# A nanobody against the HicA toxin, swap by swap

Target, the HicA toxin of a Bacillota toxin-antitoxin system: MSGKEKLLAKLLAKPMPKDFTKQQLDSLMSKCGCIKMAGGRGSSIKYIYRINAHTTKKLIFDEPHPGNNLYSYQIEKVIEFLKSIGQLD

Starting nanobody: QVQLVESGGGLVQAGGSLRLSCAASGIDSEAAAMAWYRQDPGKQRALVARIYGDSYEKYDDSVKGRFTISRDNAKNTVHLQMNSLKPEDTAVYYCNAFSYTYGVEYWGQGTQVTVSS

Predicted complex (target, then binder):
Amino acid sequence: MSGKEKLLAKLLAKPMPKDFTKQQLDSLMSKCGCIKMAGGRGSSIKYIYRINAHTTKKLIFDEPHPGNNLYSYQIEKVIEFLKSIGQLD
Amino acid sequence: QVQLVESGGGLVQAGGSLRLSCAASGIDSEAAAMAWYRQDPGKQRALVARIYGDSYEKYDDSVKGRFTISRDNAKNTVHLQMNSLKPEDTAVYYCNAFSYTYGVEYWGQGTQVTVSS
């Protein structure tokens, strides 16, 4: 399995992981062809995926606190986003 | 000792259906990403379908709408329902497991699928 596929497998594990880090998210999103956006309005995490010349999909949420691990609702948002860009069916 | 044992391959006419089964032992299929790969002569194995922990799925574009991956947790088995088969689907099909806990891949022995026109 590729590094992308291993990160997907971790994200989608049962039970839901409690140790999926921001760094792992960055790596996964980059490998899926997303661009991380610099947050100009505080501590938001933001990614975009370009569908075509006219259409992008966006994922935005606040950084997890405390620590580096994503909350369950953030993992759910990532999963929905990955479906919307064709990484899951 | 992890083992994956495929069954259900064989010869079928185009337009027909087959159901492949992968019996897992030494590993819980829920604790792994389970997949079916295919291998054509002289080529690398290619992903056909994968199922993750909460039944999230990914398919190769060539099989979407025709093949369905599923997991039967009670029997610790994974299936590939192959409908509307085409001669192009002829290959050796392999079961694959990626353990979430150990980060290791396991492979079955393969089962031949042959689709005649």
């Amino acid at each position: 399995m590729s590094g992308k596929e291993k990160l997907l497998a971790k994200l989608l594990a049962k039970p839901m992981p409690k140790d999926f880090t921001k760094q792992q998210l960055d790596s996964l999103m980059s490998k899926c062809g997303c661009i991380k956006m610099a947050g100009g309005r505080g501590s938001s995490i933001k990614y975009i995926y370009r569908i075509n010349a006219h259409t992008t999909k966006k994922l935005i949420f606040d950084e997890p606190h405390p620590g580096n691990n994503l909350y369950s609702y953030q993992i759910e948002k990532v999963i929905e986003f990955l479906k919307s860009i064709g990484q899951l069916d | 000792q992890v083992q994956l044992v495929e069954s259900g391959g064989g010869l079928v006419q185009a337009g027909g259906s087959l159901r492949l089964s992968c019996a897992a032992s030494g590993i819980d299929s829920e604790a792994a990403a389970m997949a079916w790969y295919r291998q054509d002569p002289g080529k690398q194995r290619a992903l056909v379908a994968r199922i993750y922990g909460d039944s999230y799925e990914k398919y190769d574009d060539s099989v979407k709408g025709r093949f369905t991956i599923s997991r039967d947790n009670a029997k610790n088995t994974v299936h590939l329902q192959m409908n509307s088969l085409k001669p192009e689907d002829t290959a050796v099909y392999y079961c694959n497991a990626f353990s979430y806990t150990y980060g290791v891949e396991y492979w079955g022995q393969g089962t031949q699928v042959t689709v005649s026109s």

The site combined helical target residues (Glu5, Lys6, Leu8, Ala9, Lys10, Leu12, Ile79, Lys83) with loop residues, including Met1, Ala13, Lys14 and the tail from Gly86 to Asp89. Nanobody numbering is sequential, with no antibody scheme applied.

All structures and binding outcomes here were computed, and none was measured. Each mutant was built on and compared with the reference, the best design up to that point.

## 1. Y52R, E57N, Y100T

In the binder's CDR2, Tyr52 lay against target Leu8, Ala9, Leu12 and Leu88, and Glu57 made a backbone hydrogen bond with target Asp89. CDR3's Tyr100 touched target Ala9 and Ala13.

With all three swaps, the binder was predicted to fall far short of the reference. No reliable pose emerged. Arginine's charge probably suited the leucine patch poorly, though any of the swaps could have contributed.

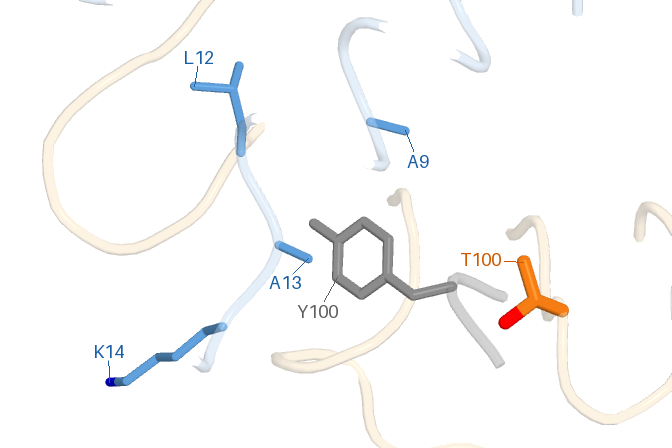
Y100T overlaid on the reference pose near target Ala9 and Ala13, with the old side chain gray, the new one orange and target residues blue. Dashes in these pictures mark polar contacts in a single prediction; a bond that most other predictions lack is treated as absent in the text.

## 2. E30L, G53L

CDR1's Glu30 formed a salt bridge with target Lys14, while CDR2's Gly53 bonded backbone to backbone with target Leu12.

Given two leucines, the model expected greatly diminished binding and could not place the nanobody with confidence. Leucine cannot form the salt bridge, and it may have crowded the close approach that glycine allowed.

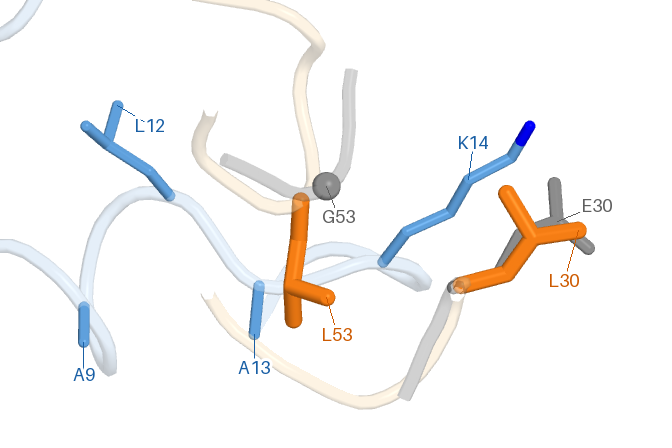
G53L and E30L overlaid on the reference pose near target Leu12 and Lys14.

## 3. F98I, E105Y

In CDR3, Phe98 covered target Met1, Lys6 and Ala9. Glu105 rested on that methionine and hydrogen-bonded to its backbone.

The computed verdict was much worse binding, without a trustworthy pose. Losing both a flat ring and an acid plausibly loosened the hold on the target's N-terminus.

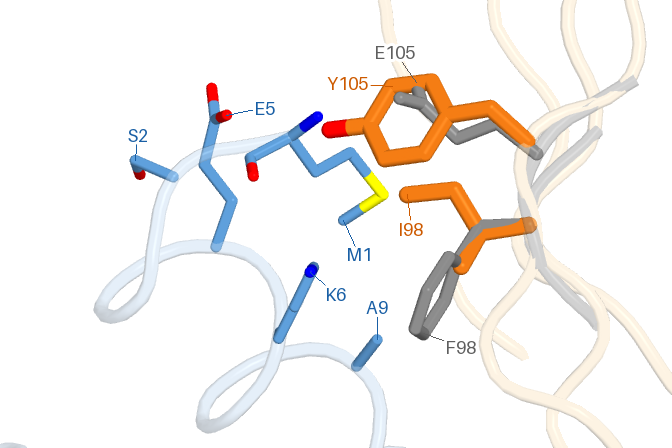
F98I and E105Y overlaid on the reference pose near target Met1, Lys6 and Ala9.

## 4. D54R, E57I

Both swaps removed CDR2 acids. Asp54 only grazed target Leu12 and Lys14, and Glu57 held target Asp89 through the backbone.

Edited this way, the binder was predicted to bind more strongly, and it became the reference. Arg54 formed a salt bridge with target Glu76, lay along Ala13, Lys14 and Met16, and hydrogen-bonded to the backbone of Leu11, Leu12 and Ala13. The binder's Gly53 lost its bond to Leu12, while Ile57 kept the one to Asp89. The new contacts may have helped, as may removing negative charge near target Glu76 and Asp89.

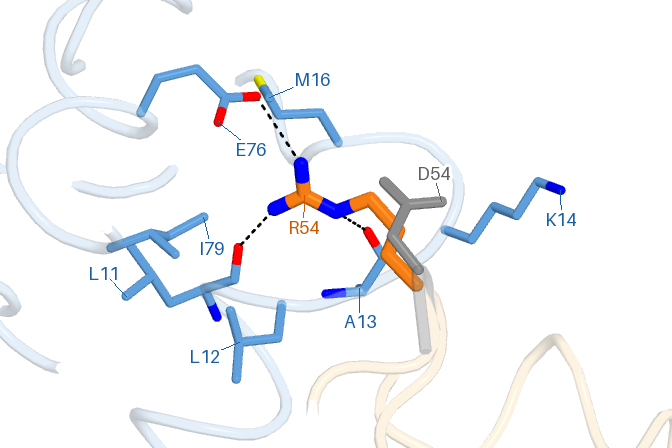
D54R with target Leu11, Leu12, Ala13, Lys14, Met16 and Glu76.

## 5. Y56D, I57F

CDR2's Tyr56 sat on target Leu12 and Ile79, and its neighbor Ile57 supplied the backbone bond to target Asp89.

In the model, this mutant badly underperformed the reference and found no convincing pose. Aspartate was the likelier cause, being short and charged where a ring had covered hydrophobic surface.

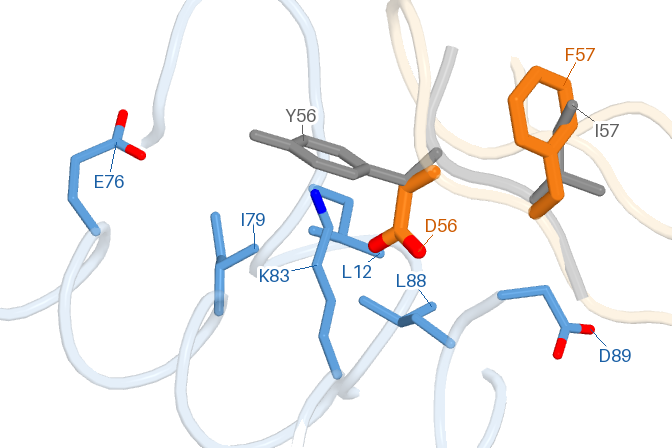
Y56D and I57F overlaid on the reference pose near target Leu12, Ile79 and Asp89.

## 6. Y56F, K58I, Y59F

Beyond Tyr56 on target Leu12 and Ile79, the binder's Lys58 touched target Gln87 and hydrogen-bonded to the Gly86 backbone. Tyr59 leaned on target Asp89 and bonded to it through its own backbone.

Given these swaps, expected binding dropped sharply, and the pose was uncertain. Stripping two hydroxyls and an amine may have left this stretch too nonpolar for the target's tail.

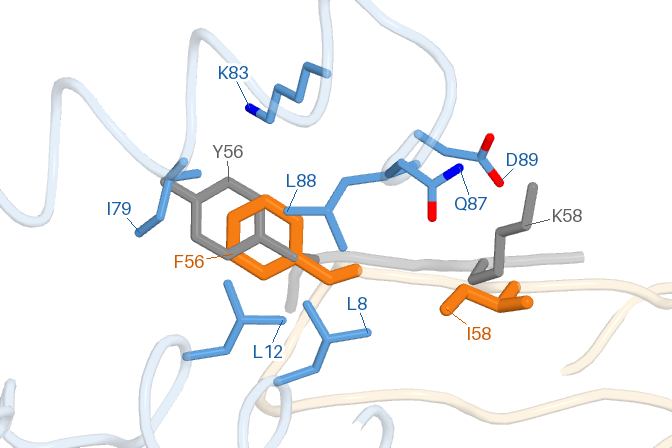
Y56F and K58I with target Leu12, Ile79, Gln87 and Asp89.

## 7. Y52I, E105R

The binder's Tyr52 spanned target Leu8, Ala9, Leu12 and Leu88, while Glu105 held the backbone of target Met1.

The predicted verdict was far worse, and the nanobody shifted. Ile52 touched target Glu5, Leu8 and Ala9 but no longer Leu12 or Leu88. Arg105 touched Met1 without the hydrogen bond, and the binder's Glu30 lost its salt bridge. Isoleucine was probably too short to bridge the patch.

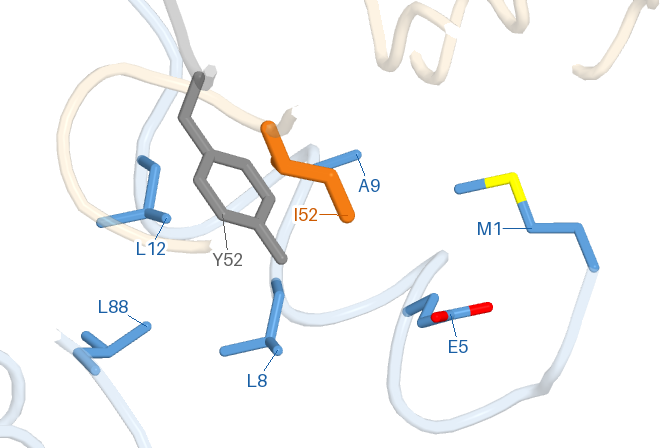
Y52I with target Glu5, Leu8, Ala9, Leu12 and Leu88.

## 8. Y100F, E105Y

CDR3's Tyr100 now rested on target Lys10 and Ala13, with Glu105 still at target Met1.

So edited, the binder was expected to bind much less strongly, and no dependable pose was found. E105Y had also featured in mutant 3, which cast suspicion on it without clearing Y100F.

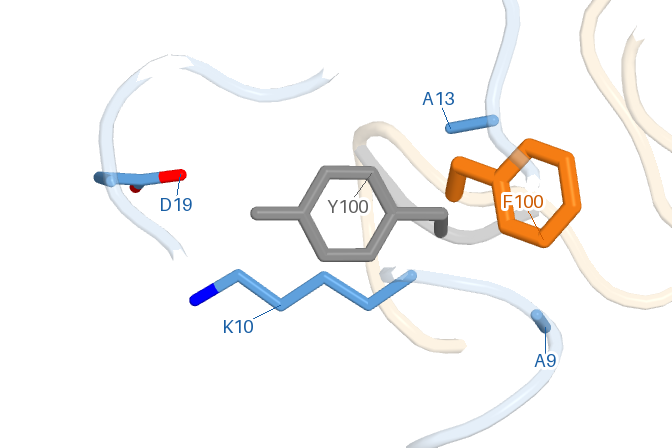
Y100F overlaid on the reference pose near target Ala9, Lys10 and Ala13.

## 9. R54K, Y100L

The binder's Arg54 reached target Glu76, Met16 and the stretch from Leu11 to Lys14. Tyr100 lay on target Lys10 and Ala13.

This mutant was predicted to perform about like the reference, which was retained. Lys54 merely brushed target Leu12 and Lys14, while Leu100 covered Ala9, Lys10 and Ala13. Either arginine's network was worth less than it appeared, or leucine made up the loss.

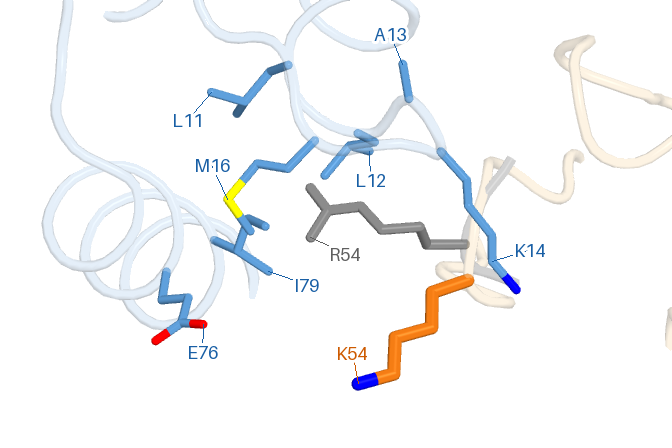
R54K with target Leu12, Lys14, Met16 and Glu76.

## 10. Y56H, Y59F

These CDR2 tyrosines met different surfaces: Tyr56 touched target Leu12 and Ile79, and Tyr59 touched target Asp89.

Given both swaps, the model expected severely diminished binding. His56 kept Leu12 and hydrogen-bonded to target Lys83 but gave up Ile79. Phe59 had no lasting contact, and the binder's Tyr52 lost target Leu88. The new hydrogen bond apparently could not repay the lost packing and the release of Asp89.

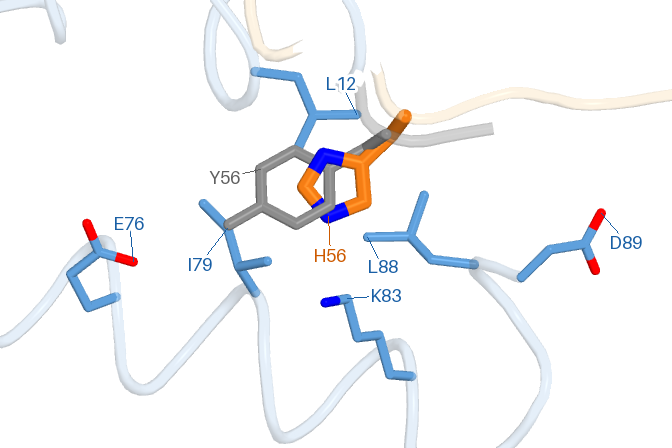
Y56H with target Leu12, Ile79, Lys83 and Leu88.

## 11. K58R, F98R

The binder's Lys58 engaged target Gly86 and Gln87, and Phe98 lay over target Met1, Lys6 and Ala9.

The modelled verdict was much worse, with no credible pose. F98R looked the harsher swap, since it brought positive charge toward target Lys6, but K58R was never tested alone.

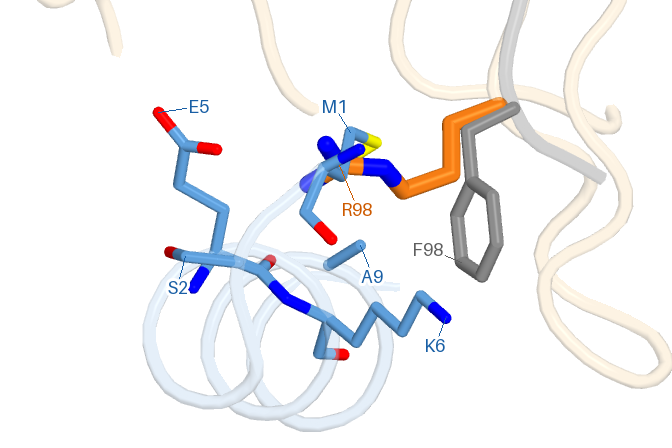
F98R overlaid on the reference pose near target Met1, Lys6 and Ala9.

## 12. G53L, Y56M

By now the binder's Gly53 only skimmed target Leu12 and Lys14, while Tyr56 remained on target Leu12 and Ile79.

With these swaps, it was predicted to bind far less strongly. Met56 covered target Leu12, Ile79 and Leu88, and Leu53 touched Ala13 and Lys14, but the binder's Glu30 lost Lys14 altogether. Bulk at position 53 may have displaced that salt bridge.

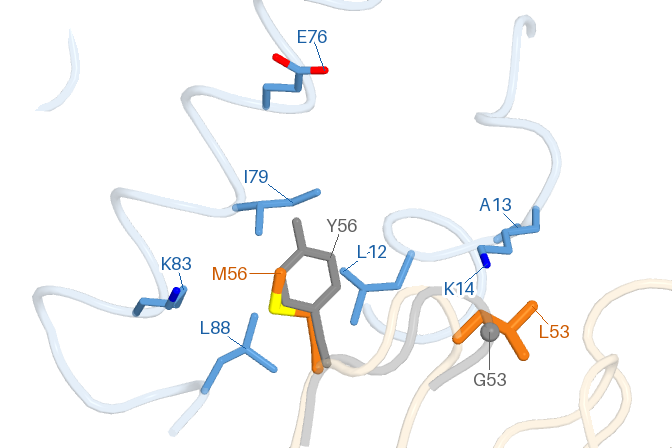
Y56M and G53L with target Leu12, Ala13, Lys14, Ile79 and Leu88.

## 13. R54G, F98Y, T101R

The binder's Arg54 had its salt bridge to target Glu76 and its contacts around Leu12. Phe98 covered target Met1, Lys6 and Ala9, and CDR3's Thr101 had no stable partner.

This mutant was predicted to outperform the reference and replaced it. Gly54 kept only the backbone bond to target Leu12, Tyr98 touched the same residues as phenylalanine, and Arg101 found no steady contact. Those contacts did not explain the gain. Glycine may have eased the loop's turn, but no swap was isolated.

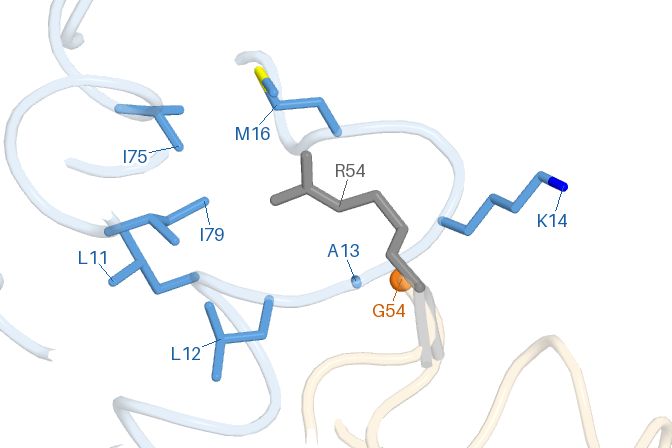
R54G with target Leu11, Leu12, Ala13, Lys14 and Met16.

## 14. E30Y, Y52I, Y98E

The binder's Glu30 paired with target Lys14, Tyr52 covered the patch around target Leu12, and Tyr98 covered target Met1, Lys6 and Ala9.

Given these swaps, expected binding fell steeply, and the pose moved. Tyr30 touched Lys14 without a salt bridge, Glu98 held only Met1, and Ile52 reached only target Glu5 and Ala9. The binder's Tyr56 left target Leu12 and Ile79 for Glu5. Mutant 7 had shifted similarly, pointing to their shared Y52I.

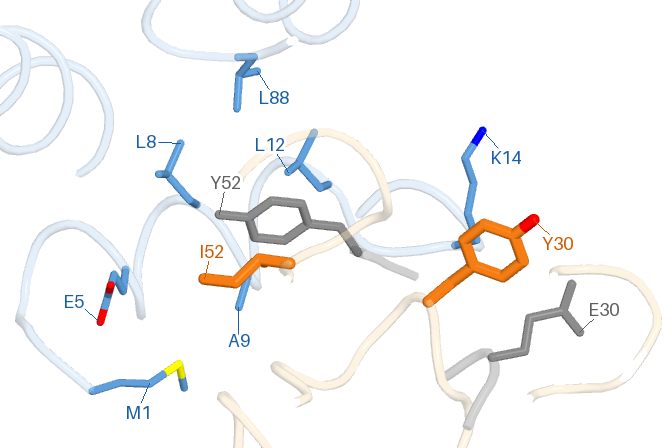
Y52I and E30Y with target Glu5, Ala9, Leu12, Lys14 and Leu88.

## 15. R101Y, E105D

In CDR3, Arg101 had no steady partner, and Glu105 hydrogen-bonded to the backbone of target Met1.

The computed verdict was worse binding. Asp105 kept that bond and Tyr101 stayed unengaged, so the contacts offered no clear explanation.

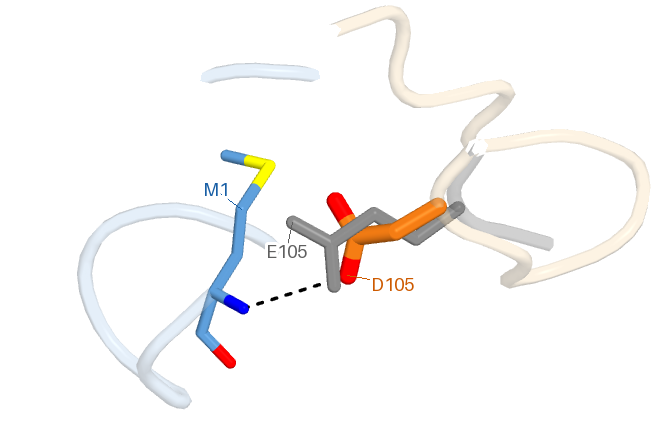
E105D with target Met1.

## 16. A33E, Y100W

CDR1's Ala33 made only glancing contact with target Ala9, while Tyr100 covered target Ala9, Lys10 and Ala13.

Edited this way, the binder was predicted to bind much less strongly, and its placement was unreliable. Both swaps added bulk against the helix, and Glu33 may also have been repelled by target Glu5.

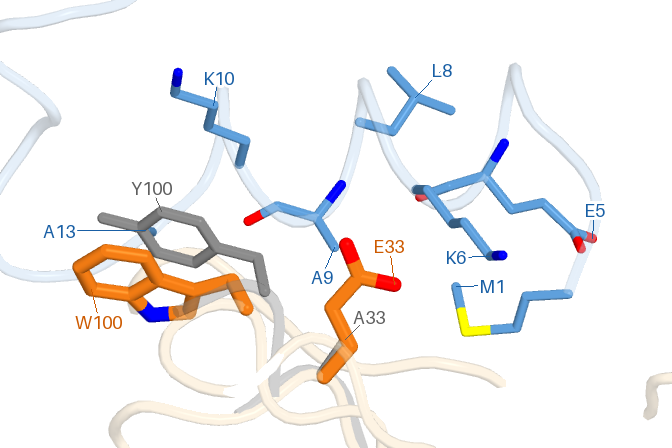
Y100W and A33E overlaid on the reference pose near target Glu5, Ala9, Lys10 and Ala13.

## 17. Y52F, Y56D, Y100V

The binder's Tyr52 and Tyr56 shared target Leu12 and Leu88, with Tyr56 also reaching Ile79 and Lys83. Tyr100 lay on target Ala9, Lys10 and Ala13.

This mutant fell far below the reference in the prediction and yielded no well-defined pose. As in mutant 5, Asp56 on hydrophobic surface was a likely cause, so little could be concluded about the other swaps.

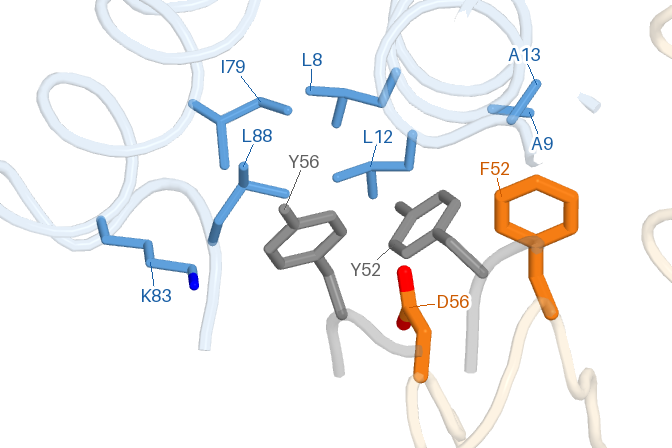
Y52F, Y56D and the target residues Leu8, Leu12, Ile79 and Leu88.

## What the target wants

The best design was mutant 13, carrying D54G, E57I, F98Y and T101R relative to the start. Its predicted binding was far better than the starting nanobody's, and its interface was modelled with confidence.

Final nanobody: QVQLVESGGGLVQAGGSLRLSCAASGIDSEAAAMAWYRQDPGKQRALVARIYGGSYIKYDDSVKGRFTISRDNAKNTVHLQMNSLKPEDTAVYYCNAYSYRYGVEYWGQGTQVTVSS

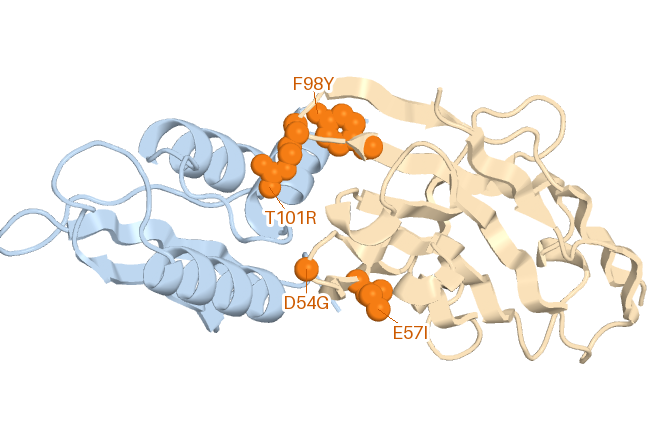
The final complex, with the target pale blue, the binder pale orange and the side chains that differ from the start as orange spheres.

The predictions favored tyrosines at binder positions 52 and 56 over the patch formed by target Leu8, Leu12, Ile79 and Leu88. They also favored an aromatic ring at 98 across target Met1, Lys6 and Ala9. At 100, tyrosine suited target Ala9, Lys10 and Ala13, and leucine appeared tolerable.

Around that core, the preferred design paired binder Glu30 with target Lys14, Arg50 with Glu5, Lys64 with Asp89, and Glu105 with the Met1 backbone. Binder Lys58 and Tyr59 held the target's tail. Positions 54 and 57 bonded through their backbones, and the higher-ranked designs had no acid at either.

The predictions disfavored mutants with smaller or charged residues replacing the core rings, added bulk at 33 or 53, or a replacement for Glu105. Because swaps always came in groups, these preferences remain inferences about individual positions.